# Reshaping a minibinder against the toxin RelE

A glutamate on an accessible strand of RelE, a bacterial addiction module toxin, offers a partner both backbone hydrogen bonds and a negative charge.

Target sequence: MDYFGFTETQRFVKRAENLLGADVVSEIQLYLCKYPDDGAVIPASSGIRKLRWSASGRGKRGGARIIYYFADIAGRILLLDIYAKNEKENLAAKDLRELKNAVDFWLGEIEKSGEIR

Starting minibinder: EVKEILNAFGIARMTYFFEKGGEEYEIEFDFTEDDYEKQFREIIEEIREVGNEPALELAEEMKKEAKNLTPSEIQRLMDKLFSLLAQ

Backbone model:
Amino acid sequence: MDYFGFTETQRFVKRAENLLGADVVSEIQLYLCKYPDDGAVIPASSGIRKLRWSASGRGKRGGARIIYYFADIAGRILLLDIYAKNEKENLAAKDLRELKNAVDFWLGEIEKSGEIR
Amino acid sequence: EVKEILNAFGIARMTYFFEKGGEEYEIEFDFTEDDYEKQFREIIEEIREVGNEPALELAEEMKKEAKNLTPSEIQRLMDKLFSLLAQ
Repeated sequence: MDYFGFTETQRFVKRAENLLGADVVSEIQLYLCKYPDDGAVIPASSGIRKLRWSASGRGKRGGARIIYYFADIAGRILLLDIYAKNEKENLAAKDLRELKNAVDFWLGEIEKSGEIR
Repeated sequence: EVKEILNAFGIARMTYFFEKGGEEYEIEFDFTEDDYEKQFREIIEEIREVGNEPALELAEEMKKEAKNLTPSEIQRLMDKLFSLLAQ
């Protein structure tokens, strides 16, 4: 089992707490430690992934979509956003562009810290 | 100075999970929590159980400077701390 560093945006934390509760975030993180590439890559996103999440034991009605990026060389995951499965099907192009810019900036910061070669 | 911080992705929290000697560890920093020094004390206690001298030295320095570190500086230092723990 691989272990990873997680960075969570203010957008992710606020929405995850409202949608799933704080304890569920730890479950998502531990799942991604084991299966960091389980989320499907969003088309034209340069590697941003969408993970379908169901709170097992809590019913399928609490389904969510977790938007994240996995920097596999560094063992790092950026938790970008989360939304209810019926809130939207796809990210708007403007939103996706903003997320791509955030990922690029974040990767640059990791490189400065010595995580990426 | 404050302007370049707002260009970041608005970090709220950083968490690192790792294993050593069959034991699982979690280190976390919450930027929305006021008491940074307390958080660094908790991180230091966890690192002492792990036994990683470079990481411990960095965490002690972060605690010592807790009042003077900006959120951007903490983010970079936490990334470095995670890198040391991954070694």

That glutamate is target E8. The 87-residue binder pairs its first strand with target F4, F6 and E8, while its first and fourth helices add side-chain contacts. All structures and effects here are computational predictions, evaluated at the interface rather than measured. Each candidate modifies the baseline, the best design so far.

## 1. Position 13

Substituting R to P at position 13 is predicted to diminish binding sharply. This first-strand arginine holds target E8 through backbone pairing and a salt bridge. The candidate cannot be placed reliably, probably because proline lacks an amide hydrogen and distorts strands.

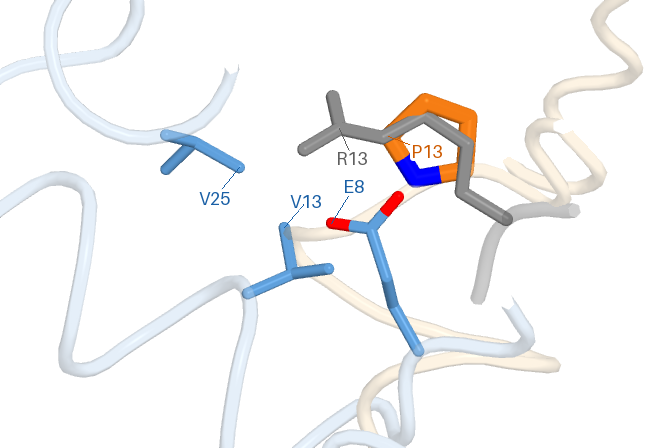
R to P at position 13, overlaid on the baseline pose near target E8, V13 and V25, with the old side chain gray, the new orange and the target blue. Dashes in these pictures mark polar contacts in a single prediction; some don't hold up in repeat predictions, and the text doesn't count them.

## 2. Position 80

K to Y at position 80 leaves predicted binding about the same. The fourth-helix lysine has no lasting partner, and tyrosine reaches target I116 without evident benefit. Lysine stays.

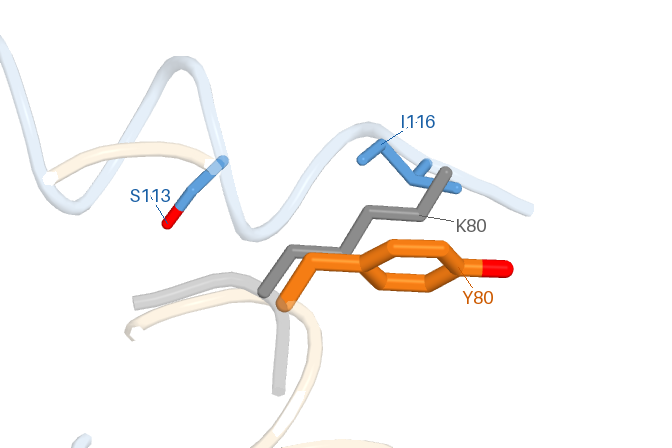
K to Y at position 80, beside target S113 and I116.

## 3. Position 24

With E to D at position 24, the candidate matches the baseline in silico. The shorter second-strand side chain loses its hydrogen bond and packing with target Y3. Binder F18 picks up that ring, perhaps compensating, and the baseline stands.

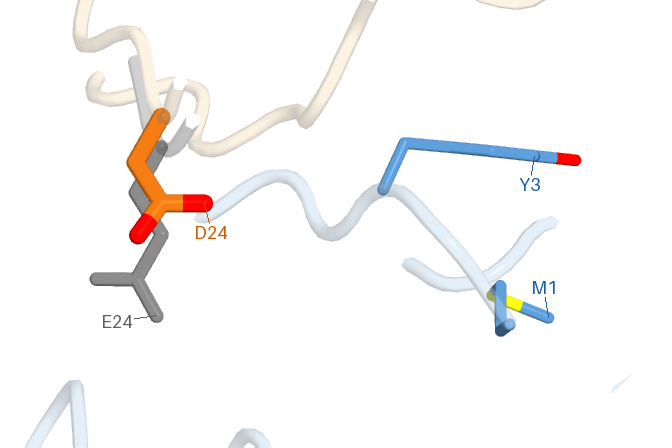
E to D at position 24, near target M1 and Y3.

## 4. Position 13

R to K at position 13 has little predicted effect. Lysine preserves backbone pairing and packing with target E8, but the salt bridge and binder T15's hydrogen bond to E8 disappear. Both seem dispensable, although new contacts from binder A8, F9 and F18 may offset them. Arginine remains.

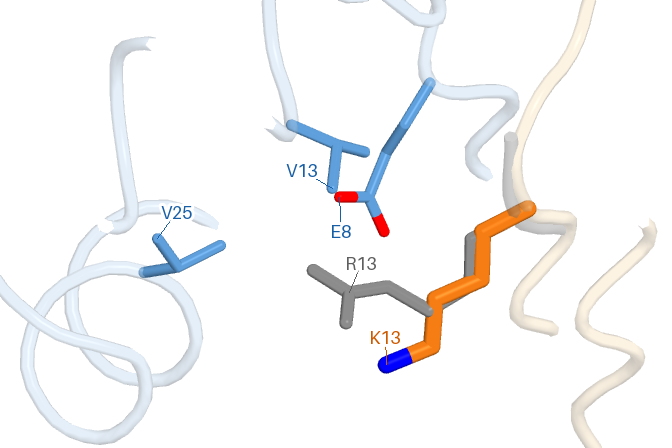
R to K at position 13, with target E8, V13 and V25.

## 5. Position 82

Modelled binding holds steady with F to M at position 82. The flexible fourth-helix methionine rests against target Y3 instead of target R76, while binder D79 reaches target S113. This apparently even trade is not kept.

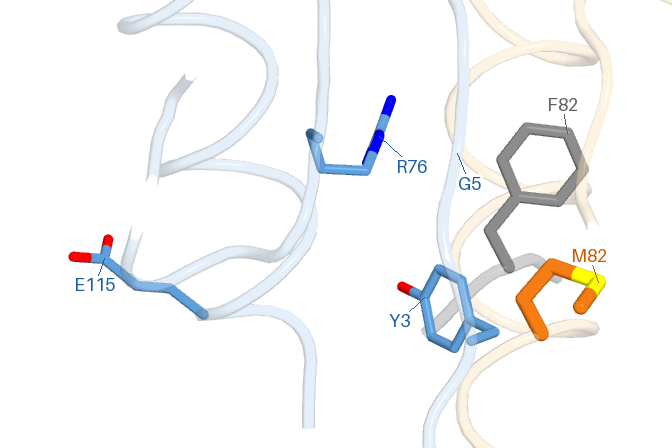
F to M at position 82, among target Y3, G5 and R76.

## 6. Positions 15 and 80

Combining T to N at position 15 with K to E at position 80 underperforms in silico. Asparagine keeps the strand pairing with target F6 but moves its side-chain hydrogen bond from target E8 to Q29. Position 80 still has no stable partner. Neither substitution can be blamed individually, and both are dropped.

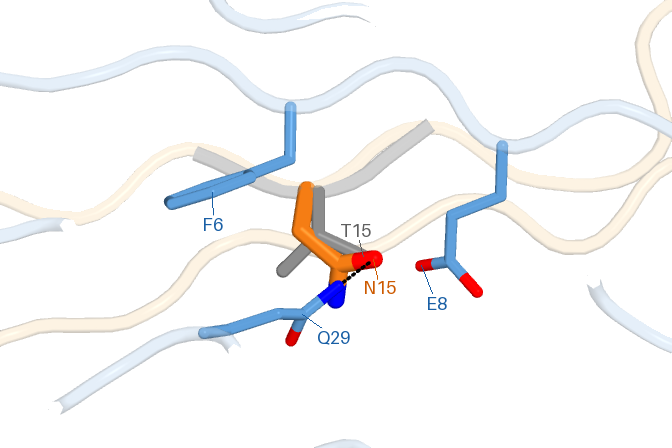
T to N at position 15, with target F6, E8 and Q29.

## 7. Position 12

A to M at position 12 is predicted to diminish binding. Both residues pair with the backbone of target E8 and nestle against target Q10 and V13, so the contacts leave the loss unexplained. Space beside the strand may be tight; alanine stays.

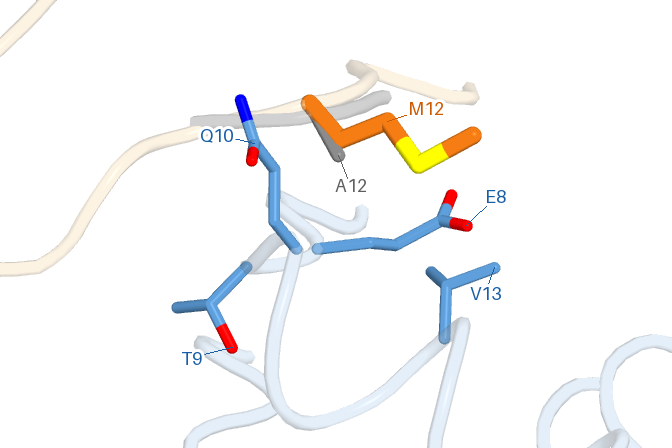
A to M at position 12, beside target E8, Q10 and V13.

## 8. Position 18

F to I at position 18 ties with the baseline in silico. Either first-strand side chain only grazes target Y3, suggesting the binder's ring contributes little. Binder E19 gains a backbone hydrogen bond with target D2, but the baseline is unchanged.

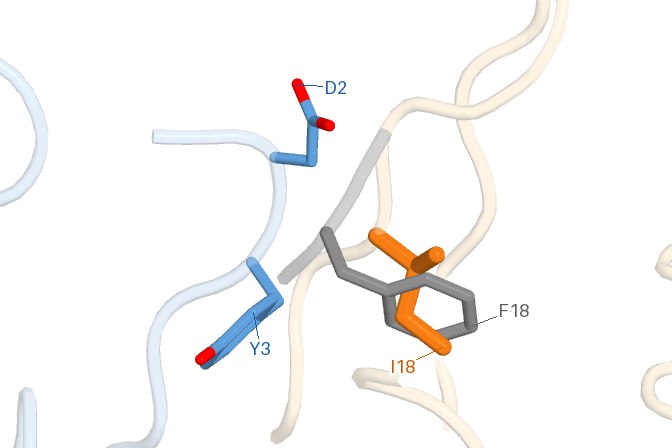
F to I at position 18, near target D2 and Y3.

## 9. Positions 13 and 37

Together, R to K at position 13 and E to K at position 37 make no appreciable difference to predicted binding. Target E8 again keeps its backbone pairing while losing the salt bridge and the bond from binder T15. Position 37, in the second helix, has no persistent target contact. Neither substitution is retained.

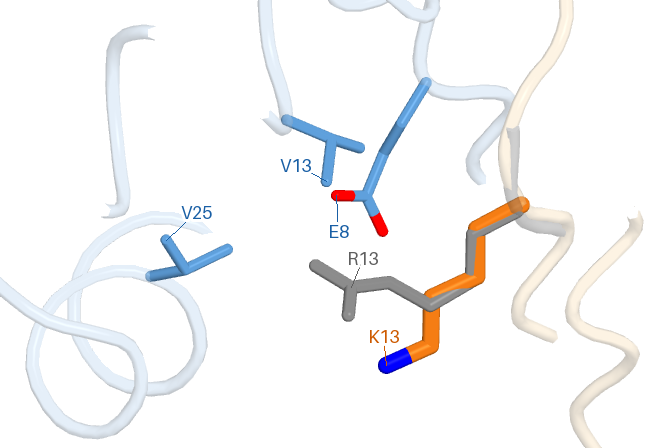
R to K at position 13, near target E8, V13 and V25.

## 10. Positions 10 and 15

The candidate with G to L at position 10 and T to L at position 15 underperforms severely in silico and is discarded. The original residues bond to the backbone of target Q10 and F6, respectively; now no dependable arrangement emerges. Leucine might strain the glycine's loop, crowd the strand, or both.

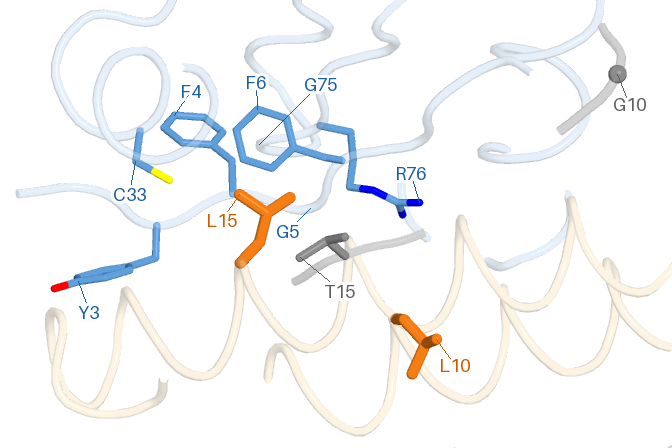
G to L at position 10 and T to L at position 15, overlaid on the baseline pose with target F4, F6 and R76.

## 11. Position 83

S to N at position 83 is neutral in silico. This fourth-helix residue exchanges a hydrogen bond with target E115 for bonds to target R76 and S113. Binder E19 also pairs with the backbone of target D2, but their like charges may offset any gain. Serine stays.

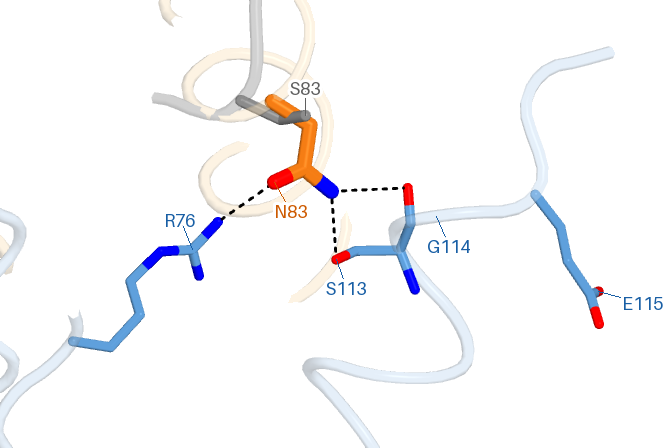
S to N at position 83, among target R76, S113 and E115.

## 12. Position 18

Predicted binding hardly moves with F to E at position 18. Glutamate leans on target Y3 and binder E19 pairs with target D2, while binder F9 and Y16 lose touch with target T9 and G5, respectively. The position appears tolerant, and phenylalanine remains.

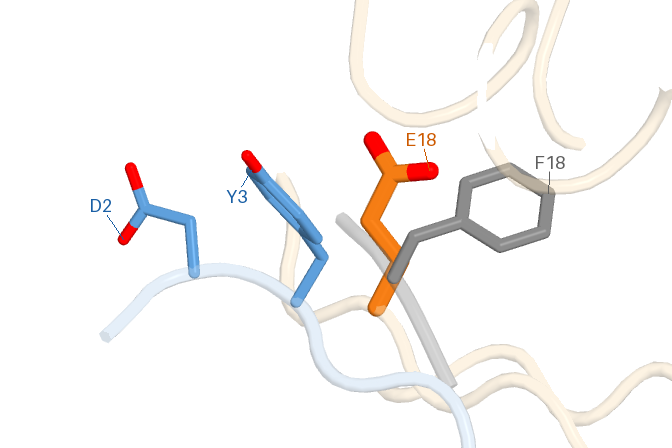
F to E at position 18, beside target D2 and Y3.

## 13. Position 11

I to N at position 11 underperforms in silico. The loop isoleucine lies against target T7, whereas asparagine merely brushes target Q10. Losing that nonpolar cover probably outweighs the packing gained elsewhere, so isoleucine is kept.

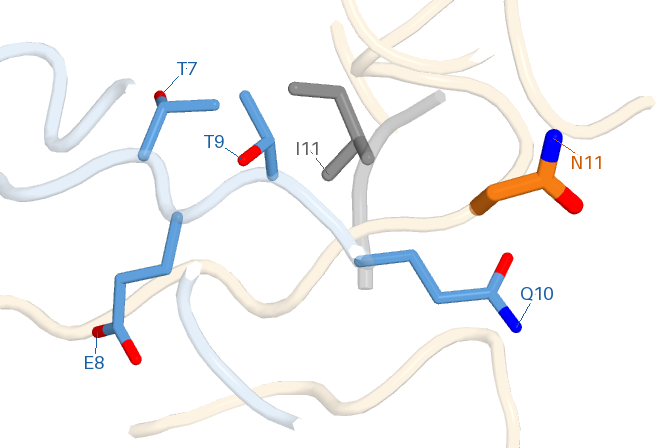
I to N at position 11, near target T7 and Q10.

## 14. Positions 9 and 13

F to D at position 9 plus R to E at position 13 is predicted to diminish binding greatly. No trustworthy complex emerges. Aspartate replaces a first-helix ring resting on target T9 and A102, and glutamate could repel target E8. Either may be responsible, and both are rejected.

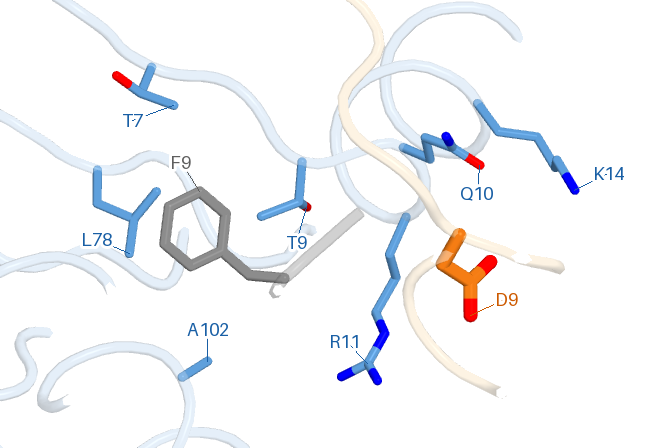
F to D at position 9, overlaid on the baseline pose near target T9, R11 and A102.

## 15. Positions 32 and 79

T to R at position 32 plus D to E at position 79 is predicted to boost binding. The previously unengaged loop position now forms a salt bridge with target E17. In the fourth helix, glutamate retains the bridge to target R76, adds a backbone hydrogen bond to it and reaches target I110 and S113, plausibly through its extra length.

Binder I11, Q75 and S83 also gain contacts, while binder T15 releases target E8. The credit cannot be divided, and both substitutions enter the new baseline.

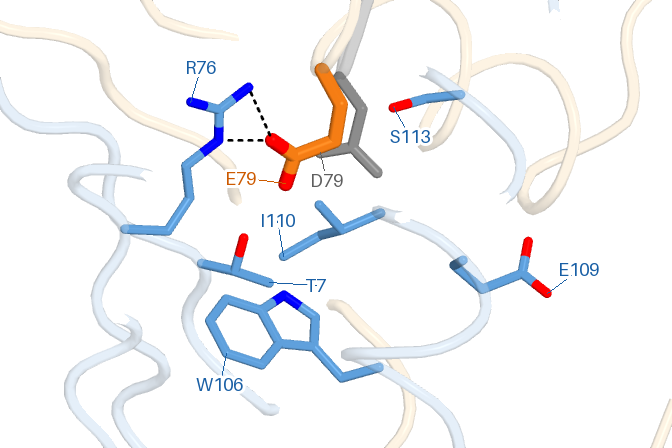
D to E at position 79, among target R76, I110 and S113.

## 16. Positions 8 and 82

Adding A to R at position 8 and F to I at position 82 leaves modelled binding level. The first-helix arginine bridges to target E98 and pairs with the backbone of target R11, but also approaches R11's positive charge. Position 82 shifts from target G5 to Y3, and binder S83 loses its bond to target R76. Gains and losses may cancel; neither substitution carries forward.

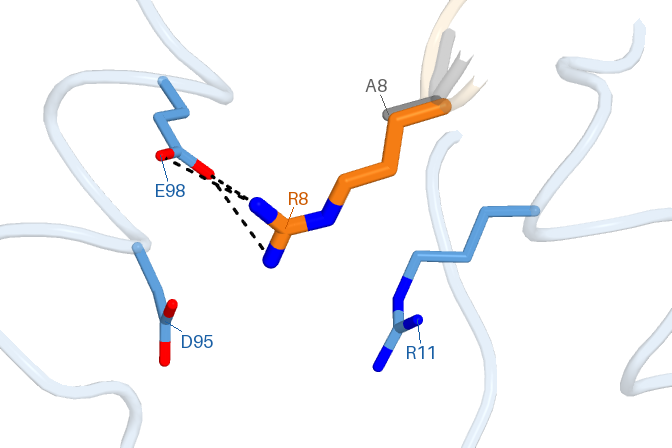
A to R at position 8, with target R11, D95 and E98.

## 17. Position 12

A to Y at position 12 underperforms by a wide margin in silico. Tyrosine keeps alanine's contacts and adds target T9 and K14, but binder I11 loses its backbone bond to target Q10. As with methionine, bulk probably crowds this end of the strand. Alanine stays.

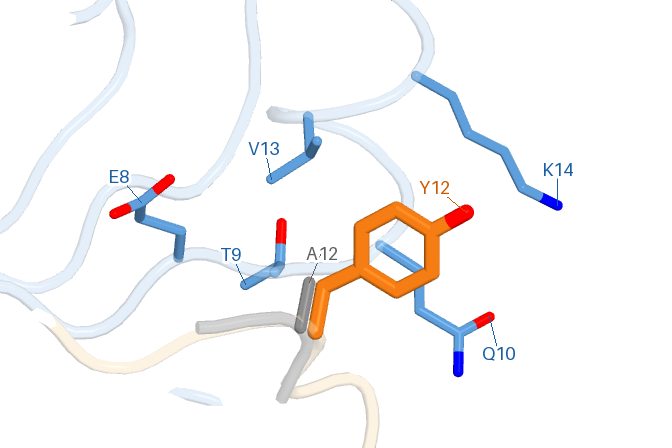
A to Y at position 12, against target T9, Q10, V13 and K14.

## 18. Position 17

With F to Y at position 17, the candidate outperforms the baseline in silico. Strand pairing with target F4 persists, as does ring packing against target F6, Q29 and C33. Tyrosine adds contact with target L30 and a hydrogen bond to Q29, its hydroxyl apparently suiting the polar rim of this hydrophobic patch. The substitution is kept.

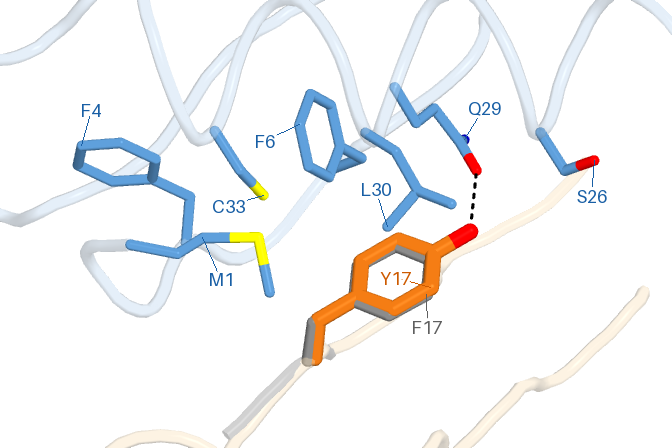
F to Y at position 17, among target F6, Q29, L30 and C33.

## What the predictions favor

Candidate 18 is the best design, far outperforming the start in silico. It carries F to Y at position 17, T to R at position 32 and D to E at position 79.

Final sequence: EVKEILNAFGIARMTYYFEKGGEEYEIEFDFREDDYEKQFREIIEEIREVGNEPALELAEEMKKEAKNLTPSEIQRLMEKLFSLLAQ

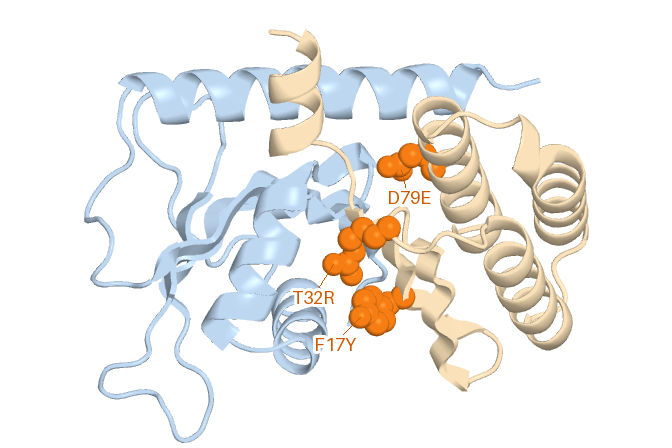
The final complex, with the target pale blue, the binder pale orange and the substituted side chains as orange spheres.

The predictions favor intact backbone pairing from binder G10 to Y17, facing target Q10, E8, F6 and F4. Along it, they prefer nonpolar isoleucine at 11, small alanine at 12, arginine or lysine at 13 and tyrosine at 17. Binder R32 and E79, tested only together, supply long charged side chains opposite target E17 and R76. Binder positions 18, 24, 82 and 83 tolerate the substitutions tried.

Avoid proline at 13, bulk at 12 and asparagine at 11. Keeping binder F9, G10 and T15 is prudent, though each is changed only in a paired substitution. Extra contacts alone do not ensure better predicted binding: side chains must also fit around the paired strands.